# Side-chain choices in a minibinder for antitoxin igA-2

The binder covers a mostly helical surface of the bacterial antitoxin igA-2, where hydrophobic side chains lie among charged ones and a few loop residues join in.

Target sequence: MSKILAEIHQEVQGLHRAGFVDDVTMRTFDMLCLRPVKQFGPAEIRALRERENVSQPVFALYLNVSKKAVQKWERGEAQPNSAAMKLLSLVERNGLQILA

Starting minibinder, 93 residues: SLARKRRAIQILARLAIRAILSSDVPEEAIAPLIDSGDKVVIARARKRGKSPAEAVALYRGLMAETIRRRDEGRAGEVDPDRDTAEFLRRLDQ

This is the structural model for those sequences.
């Protein structure tokens, strides 16, 4: 969680204790500030590729990465960088064709 | 008290401006933060015998202007402390 988001969350908690932020809004900030960072592990990446019904080389082509990178991700030998994680998230929500 | 409400508005307005300007803050967090400020702005205006609609218009105008500057690539022109102070001066009139 970024430093700025943590500071905002802490200030909102103080305002909630003082009665200026309601419970629903406080819950919303708790969920947004403390929700886990979405990560694609080896199994999740493989499942996503298989859902899209493409090979590792074709998946790599859509993501603009090497086939070797996809292989390493699916074997757990490397993790996608932040840019690749964002692309995987887009594919999960929208299908692979969003990248075409 | 009116003083406590004013302080809360000051804090909420500054936080909302900082949230709008920060790329690290999810867009979903911005609207609830602005809405919380609306509630205190309304409550204070009523206690002061002032128009809640006019008070909210000033507050929402500040937020819309901040968003517009962010979207135009002019976030660096926004000073959360100065803009909040100017807003409160107008709100107190």
């Amino acid at each position: 969680m970024s430093k700025i988001l943590a500071e905002i969350h802490q200030e909102v908690q103080g305002l909630h204790r003082a009665g200026f932020v309601d419970d629903v809004t406080m819950r919303t900030f708790d969920m947004l500030c403390l929700r886990p960072v979405k990560q694609f592990g080896p199994a999740e990446i493989r499942a996503l590729r298989e859902r899209e019904n493409v090979s590792q080389p074709v998946f790599a082509l859509y993501l603009n990465v090497s086939k070797k990178a996809v292989q390493k991700w699916e074997r757990g030998e490397a993790q996608p960088n932040s840019a690749a994680m964002k692309l995987l998230s887009l594919v999960e929500r929208n299908g692979l064709q969003i990248l075409a | 008290s009116l003083a406590r409400k004013r302080r809360a508005i000051q804090i909420l307005a500054r936080l909302a401006i900082r949230a709008i300007l920060s790329s690290d803050v999810p867009e979903e967090a911005i609207a609830p933060l602005i809405d919380s400020g609306d509630k205190v702005v309304i409550a204070r205006a009523r206690k002061r015998g002032k128009s809640p609609a006019e008070a909210v218009a000033l507050y929402r105008g500040l937020m819309a202007e901040t968003i517009r500057r962010r979207d135009e690539g002019r976030a660096g022109e926004v000073d959360p402390d100065r803009d909040t102070a100017e807003f409160l001066r107008r709100l107190d009139q």

Every structure and binding outcome here is computed, not measured. Each variant changes the binder and is compared with the baseline, the best design so far.

## 1. L33T

Would the L33T variant be expected to bind less well than the baseline?

Prediction: Yes, less well. In the binder's second helix, L33 rests against target F29. Threonine keeps that contact and adds a hydrogen bond to target T28, but the binder shifts. The new bond probably cannot make up for leucine's larger hydrophobic surface.

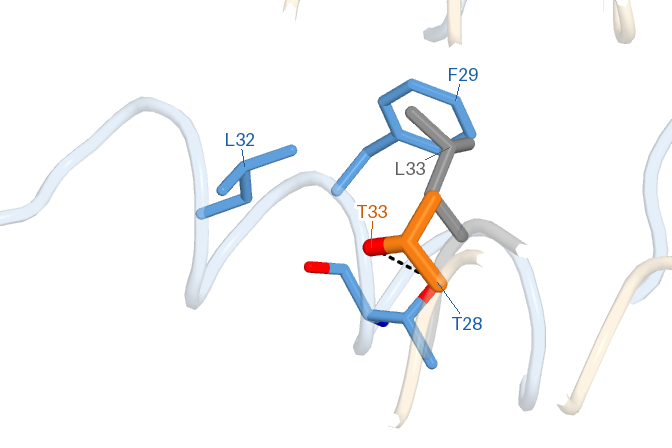
L33T near target T28, F29 and L32, with the old binder overlaid on the new pose (old side chain gray, new orange, target blue). These views use one predicted model apiece and draw its polar contacts as dashes; the discussion ignores those that don't recur across predictions.

## 2. L12V

Is L12V deleterious to modelled binding?

Prediction: No, it is neutral. Either side chain at this first-helix position meets target L15. The binder shifts: its R4 and I11 lose their packing against target F20 and L15, while its L33 gains target I8, which may compensate.

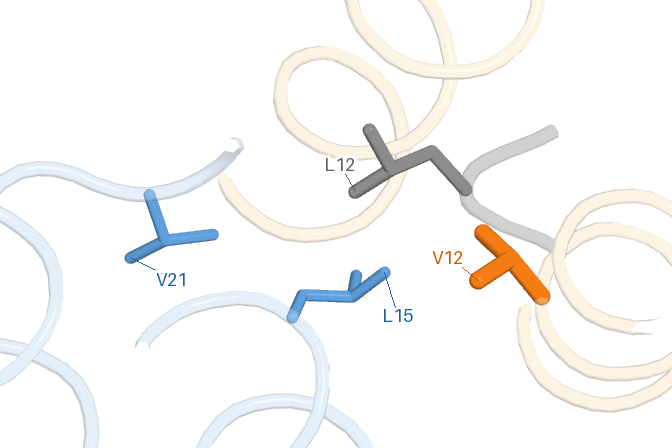
L12V beside target L15 and V21.

## 3. E28I

How should E28I rank against the baseline?

Prediction: Level with it. In the second helix, E28 lies against target L32 and forms a salt bridge with target R35. Isoleucine gives up both and only grazes target T28. New contacts elsewhere, including a salt bridge from binder R18 to target E11, may offset the loss.

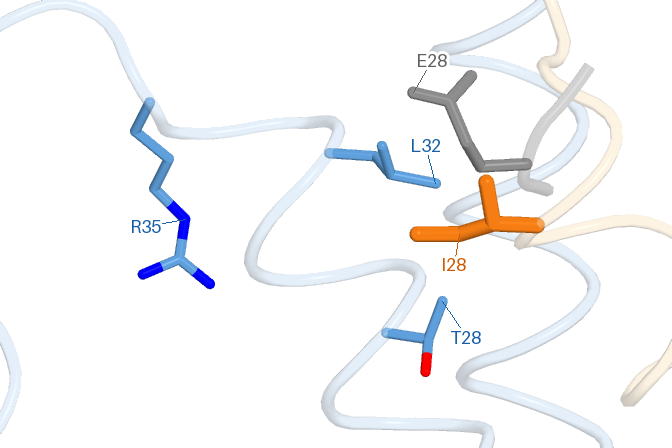
E28I with target T28, L32 and R35.

## 4. P26Y/S36V

Would P26Y/S36V weaken predicted binding?

Prediction: No, it stays about the same. In the loop after the first helix, tyrosine trades proline's contact with target L5 for target R35, S89, R93 and a hydrogen bond to the backbone of target P36. In the second helix, V36 meets target F29. Losses elsewhere, including the salt bridge from binder K39 to target D22, may cancel these gains.

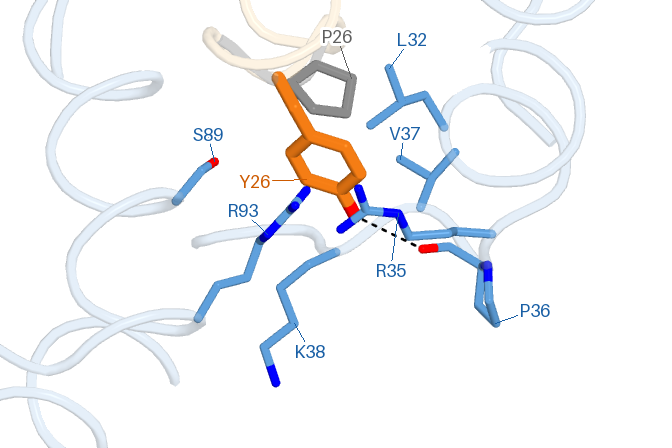
P26Y near target R35, P36, S89 and R93, with the old binder overlaid on the new pose.

## 5. L33K

Does L33K harm modelled binding?

Prediction: Yes, severely. The variant cannot be placed reliably on the target, so its contacts are unknown. Lysine would bring a charge to where leucine meets target F29. Together with L33T, this suggests that the position needs a hydrophobic side chain.

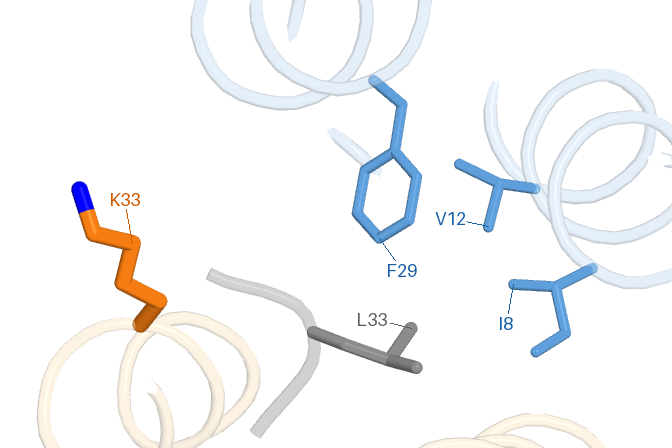
L33K overlaid on the earlier pose, near target I8, V12 and F29.

## 6. S36K

Where should S36K rank relative to the baseline?

Prediction: Below it. Binder S36 only brushes target F20, V21 and T25, and with lysine the binder's placement becomes uncertain. Since valine is tolerated alongside P26Y, the likely trouble is lysine's length or charge.

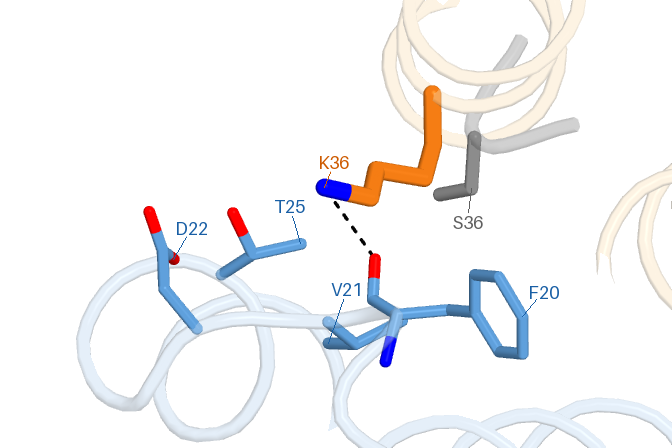
S36K among target F20, V21, D22 and T25.

## 7. E28F

Would E28F be expected to bind less well than the baseline?

Prediction: No, about as well. Phenylalanine leans on target T28 in place of glutamate's contacts with target L32 and R35, and binder P26 takes over target L32. As with isoleucine, the salt bridge appears replaceable.

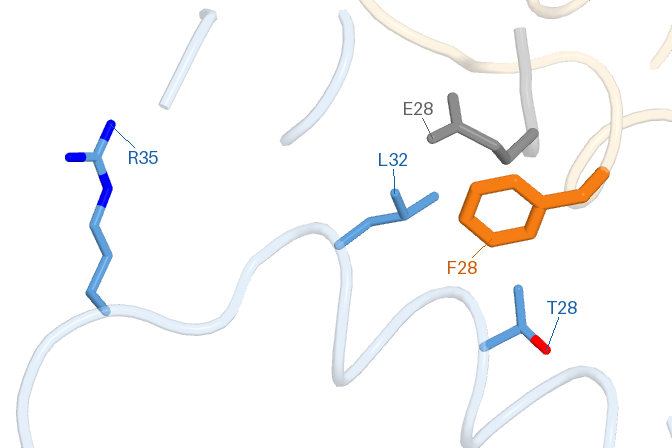
E28F with target T28, L32 and R35.

## 8. R18K

Is R18K deleterious to computed binding?

Prediction: No, it is advantageous, and this variant replaces the starting design as the baseline. In the first helix, lysine keeps arginine's salt bridge to target E7 and adds packing against target I4. Binder L15, A29 and L33 also gain contacts, so the slimmer side chain may let the surfaces settle closer.

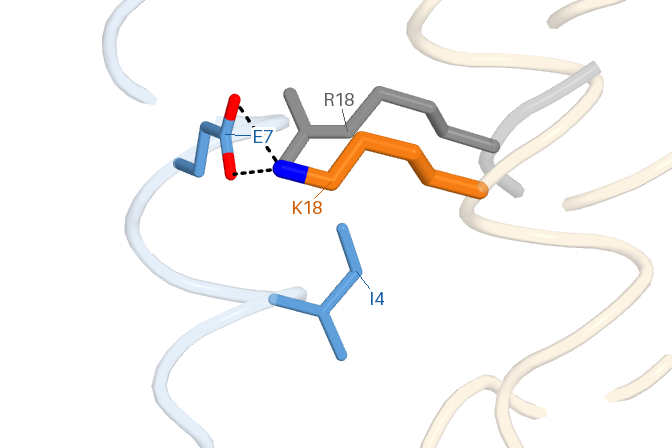
R18K beside target I4 and E7.

## 9. K5M/Y59H

How should K5M/Y59H rank against the baseline?

Prediction: Above it, and both changes carry forward. In the first helix, methionine touches target F20 as lysine does. Position 59, in the third helix, has no lasting target contact before or after. The contacts do not explain the gain, and this comparison cannot credit either change.

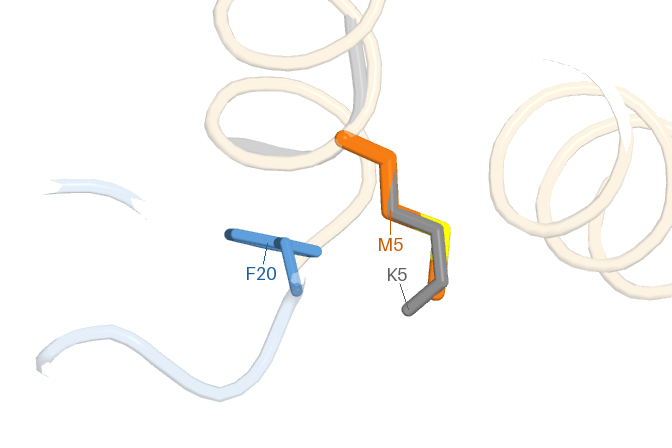
K5M beside target F20, with the old binder overlaid on the new pose.

## 10. A29L

Would A29L weaken predicted binding?

Prediction: No, it strengthens it, and L29 joins the baseline. Alanine at this second-helix position scarcely reaches target F29 and L32. Leucine nestles against both and against target C33, probably filling a hydrophobic space that a methyl group leaves open.

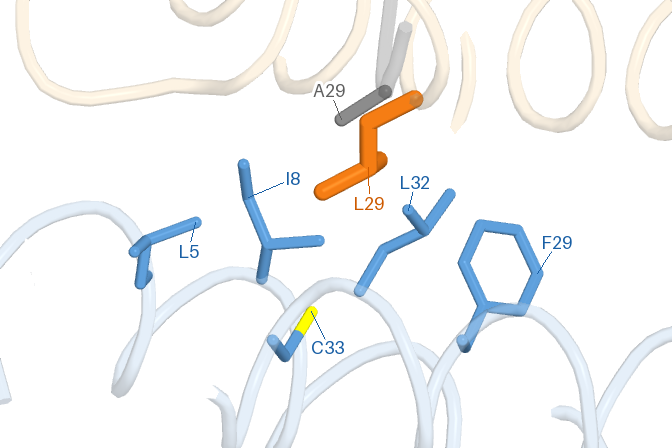
A29L among target L5, I8, F29, L32 and C33.

## 11. M5K

Does M5K harm modelled binding?

Prediction: No, it is neutral, so the baseline keeps M5. Both side chains lie against target F20, lysine presumably using its hydrocarbon stem. This hints that the gain in variant 9 owes more to Y59H, by a route the contacts do not reveal.

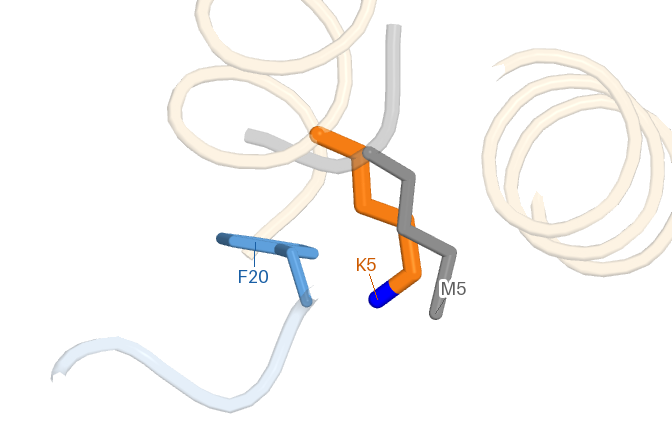
M5K beside target F20.

## 12. M5K/A55S

Where should M5K/A55S rank relative to the baseline?

Prediction: Level with it. Lysine again preserves the contact with target F20. At position 55 in the third helix, neither alanine nor serine steadily engages the target, which fits the lack of effect.

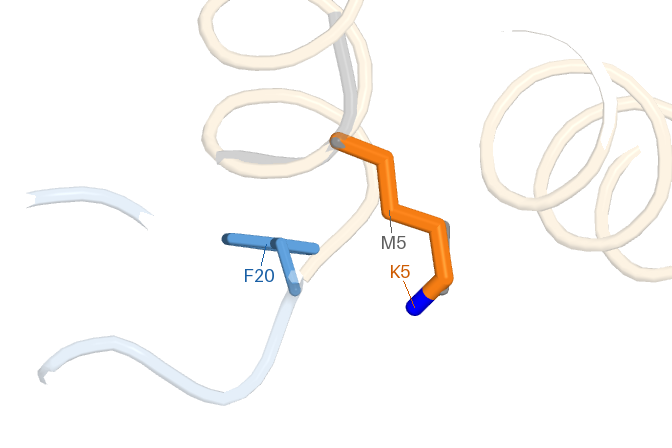
The M5K change of this pair, next to target F20.

## 13. L29Y/R70V

Would L29Y/R70V be expected to bind less well than the baseline?

Prediction: Yes, far less well. Tyrosine keeps target F29 and L32, loses target C33, reaches target L5 and I8, and hydrogen-bonds to the backbone of target L32. In the third helix, R70V removes a positive charge near target K86.

On paper much of this looks helpful. Tyrosine may be too bulky or polar for the site, or valine may unsettle its helix, but the two effects cannot be separated.

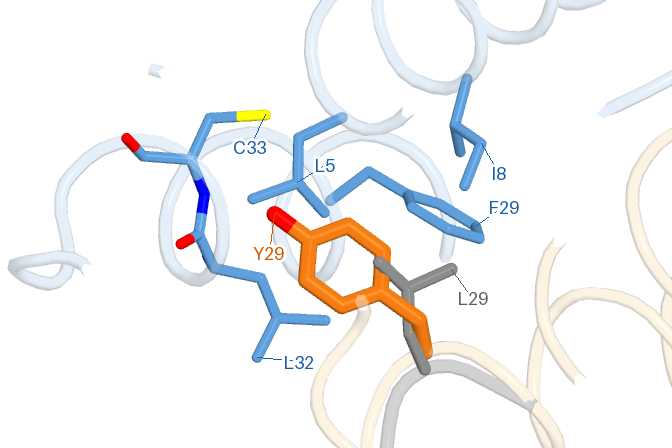
L29Y among target L5, I8, F29, L32 and C33, with the old binder overlaid on the new pose.

## 14. D38E

Is D38E deleterious to computed binding?

Prediction: No, it is neutral. This second-helix position keeps its charge and has no stable target contact either way. Binder E27 gains packing against target K86, without evident benefit.

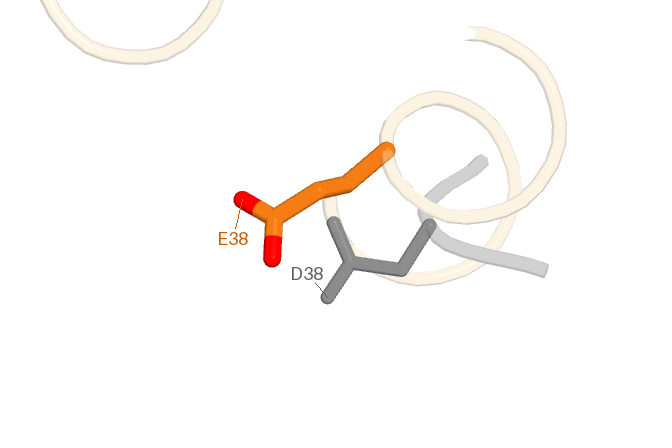
D38E, with no target residue near enough to draw.

## 15. D24E/P26S

How should D24E/P26S rank against the baseline?

Prediction: Level with it. In the binder's loop, E24 still touches target S2. Serine exchanges proline's packing against target L5 and R93 for a hydrogen bond to that arginine, and binder V25 loses target L5. The loop seems able to absorb such trades.

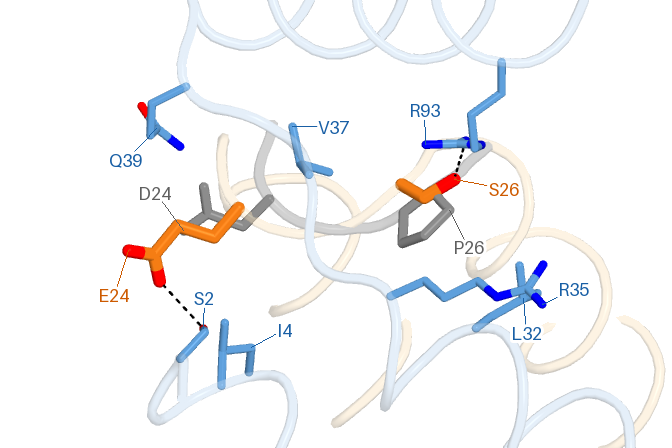
D24E/P26S with nearby target residues including S2, I4, R35 and R93.

## 16. D24E

Would D24E alone weaken predicted binding?

Prediction: No, it stays about the same. The longer acid hydrogen-bonds to target S2 where aspartate simply rests against it. Such a bond may be worth little if water can satisfy the same groups.

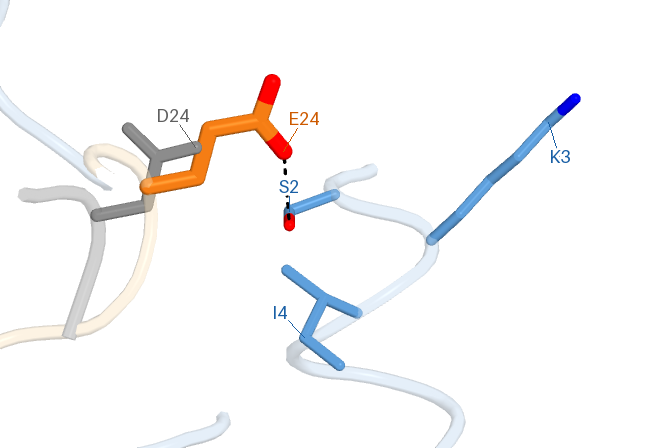
D24E near target S2, K3 and I4.

## 17. L21Y

Does L21Y harm modelled binding?

Prediction: No, it is neutral. At the end of the first helix, leucine only skims target S82 and tyrosine finds no consistent partner, so there is apparently little to lose.

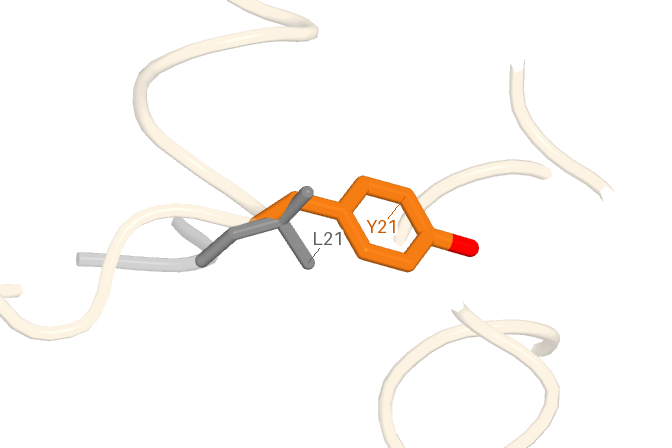
L21Y, with no target residue within drawing range.

## What the target wants

The best design is variant 10, which carries K5M/R18K/A29L/Y59H. It is predicted to bind far better than the start, and its interface is modelled with confidence.

Final sequence: SLARMRRAIQILARLAIKAILSSDVPEELIAPLIDSGDKVVIARARKRGKSPAEAVALHRGLMAETIRRRDEGRAGEVDPDRDTAEFLRRLDQ

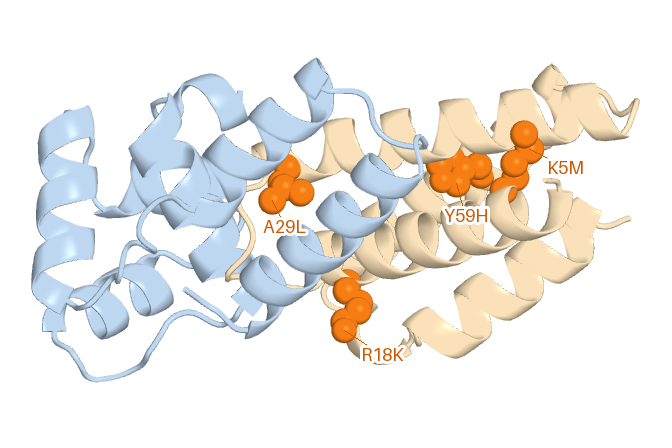
The final complex, with the target pale blue, the binder pale orange and side chains that differ from the start as orange spheres.

The predictions favor a hydrophobic face spanning two binder helices. On the first, A8, I11, L12 and L15 cover target F20, L15 and I8. On the second, leucines at 29 and 33 both meet target F29 and between them reach target I8, L32 and C33. Complementary charges accompany this face: binder K39 pairs with target D22, and at position 18 lysine is favored over arginine, pairing with target E7 while touching target I4.

Binder positions 5, 24, 26 and 28 tolerate the alternatives tried, and H59 may help without steadily touching the target. The predictions argue against a polar or charged residue at 33, lysine at 36, a side chain as small as alanine at 29, and the L29Y/R70V combination. Overall, they favor well-fitted hydrophobic side chains around target F29 over extra hydrogen bonds.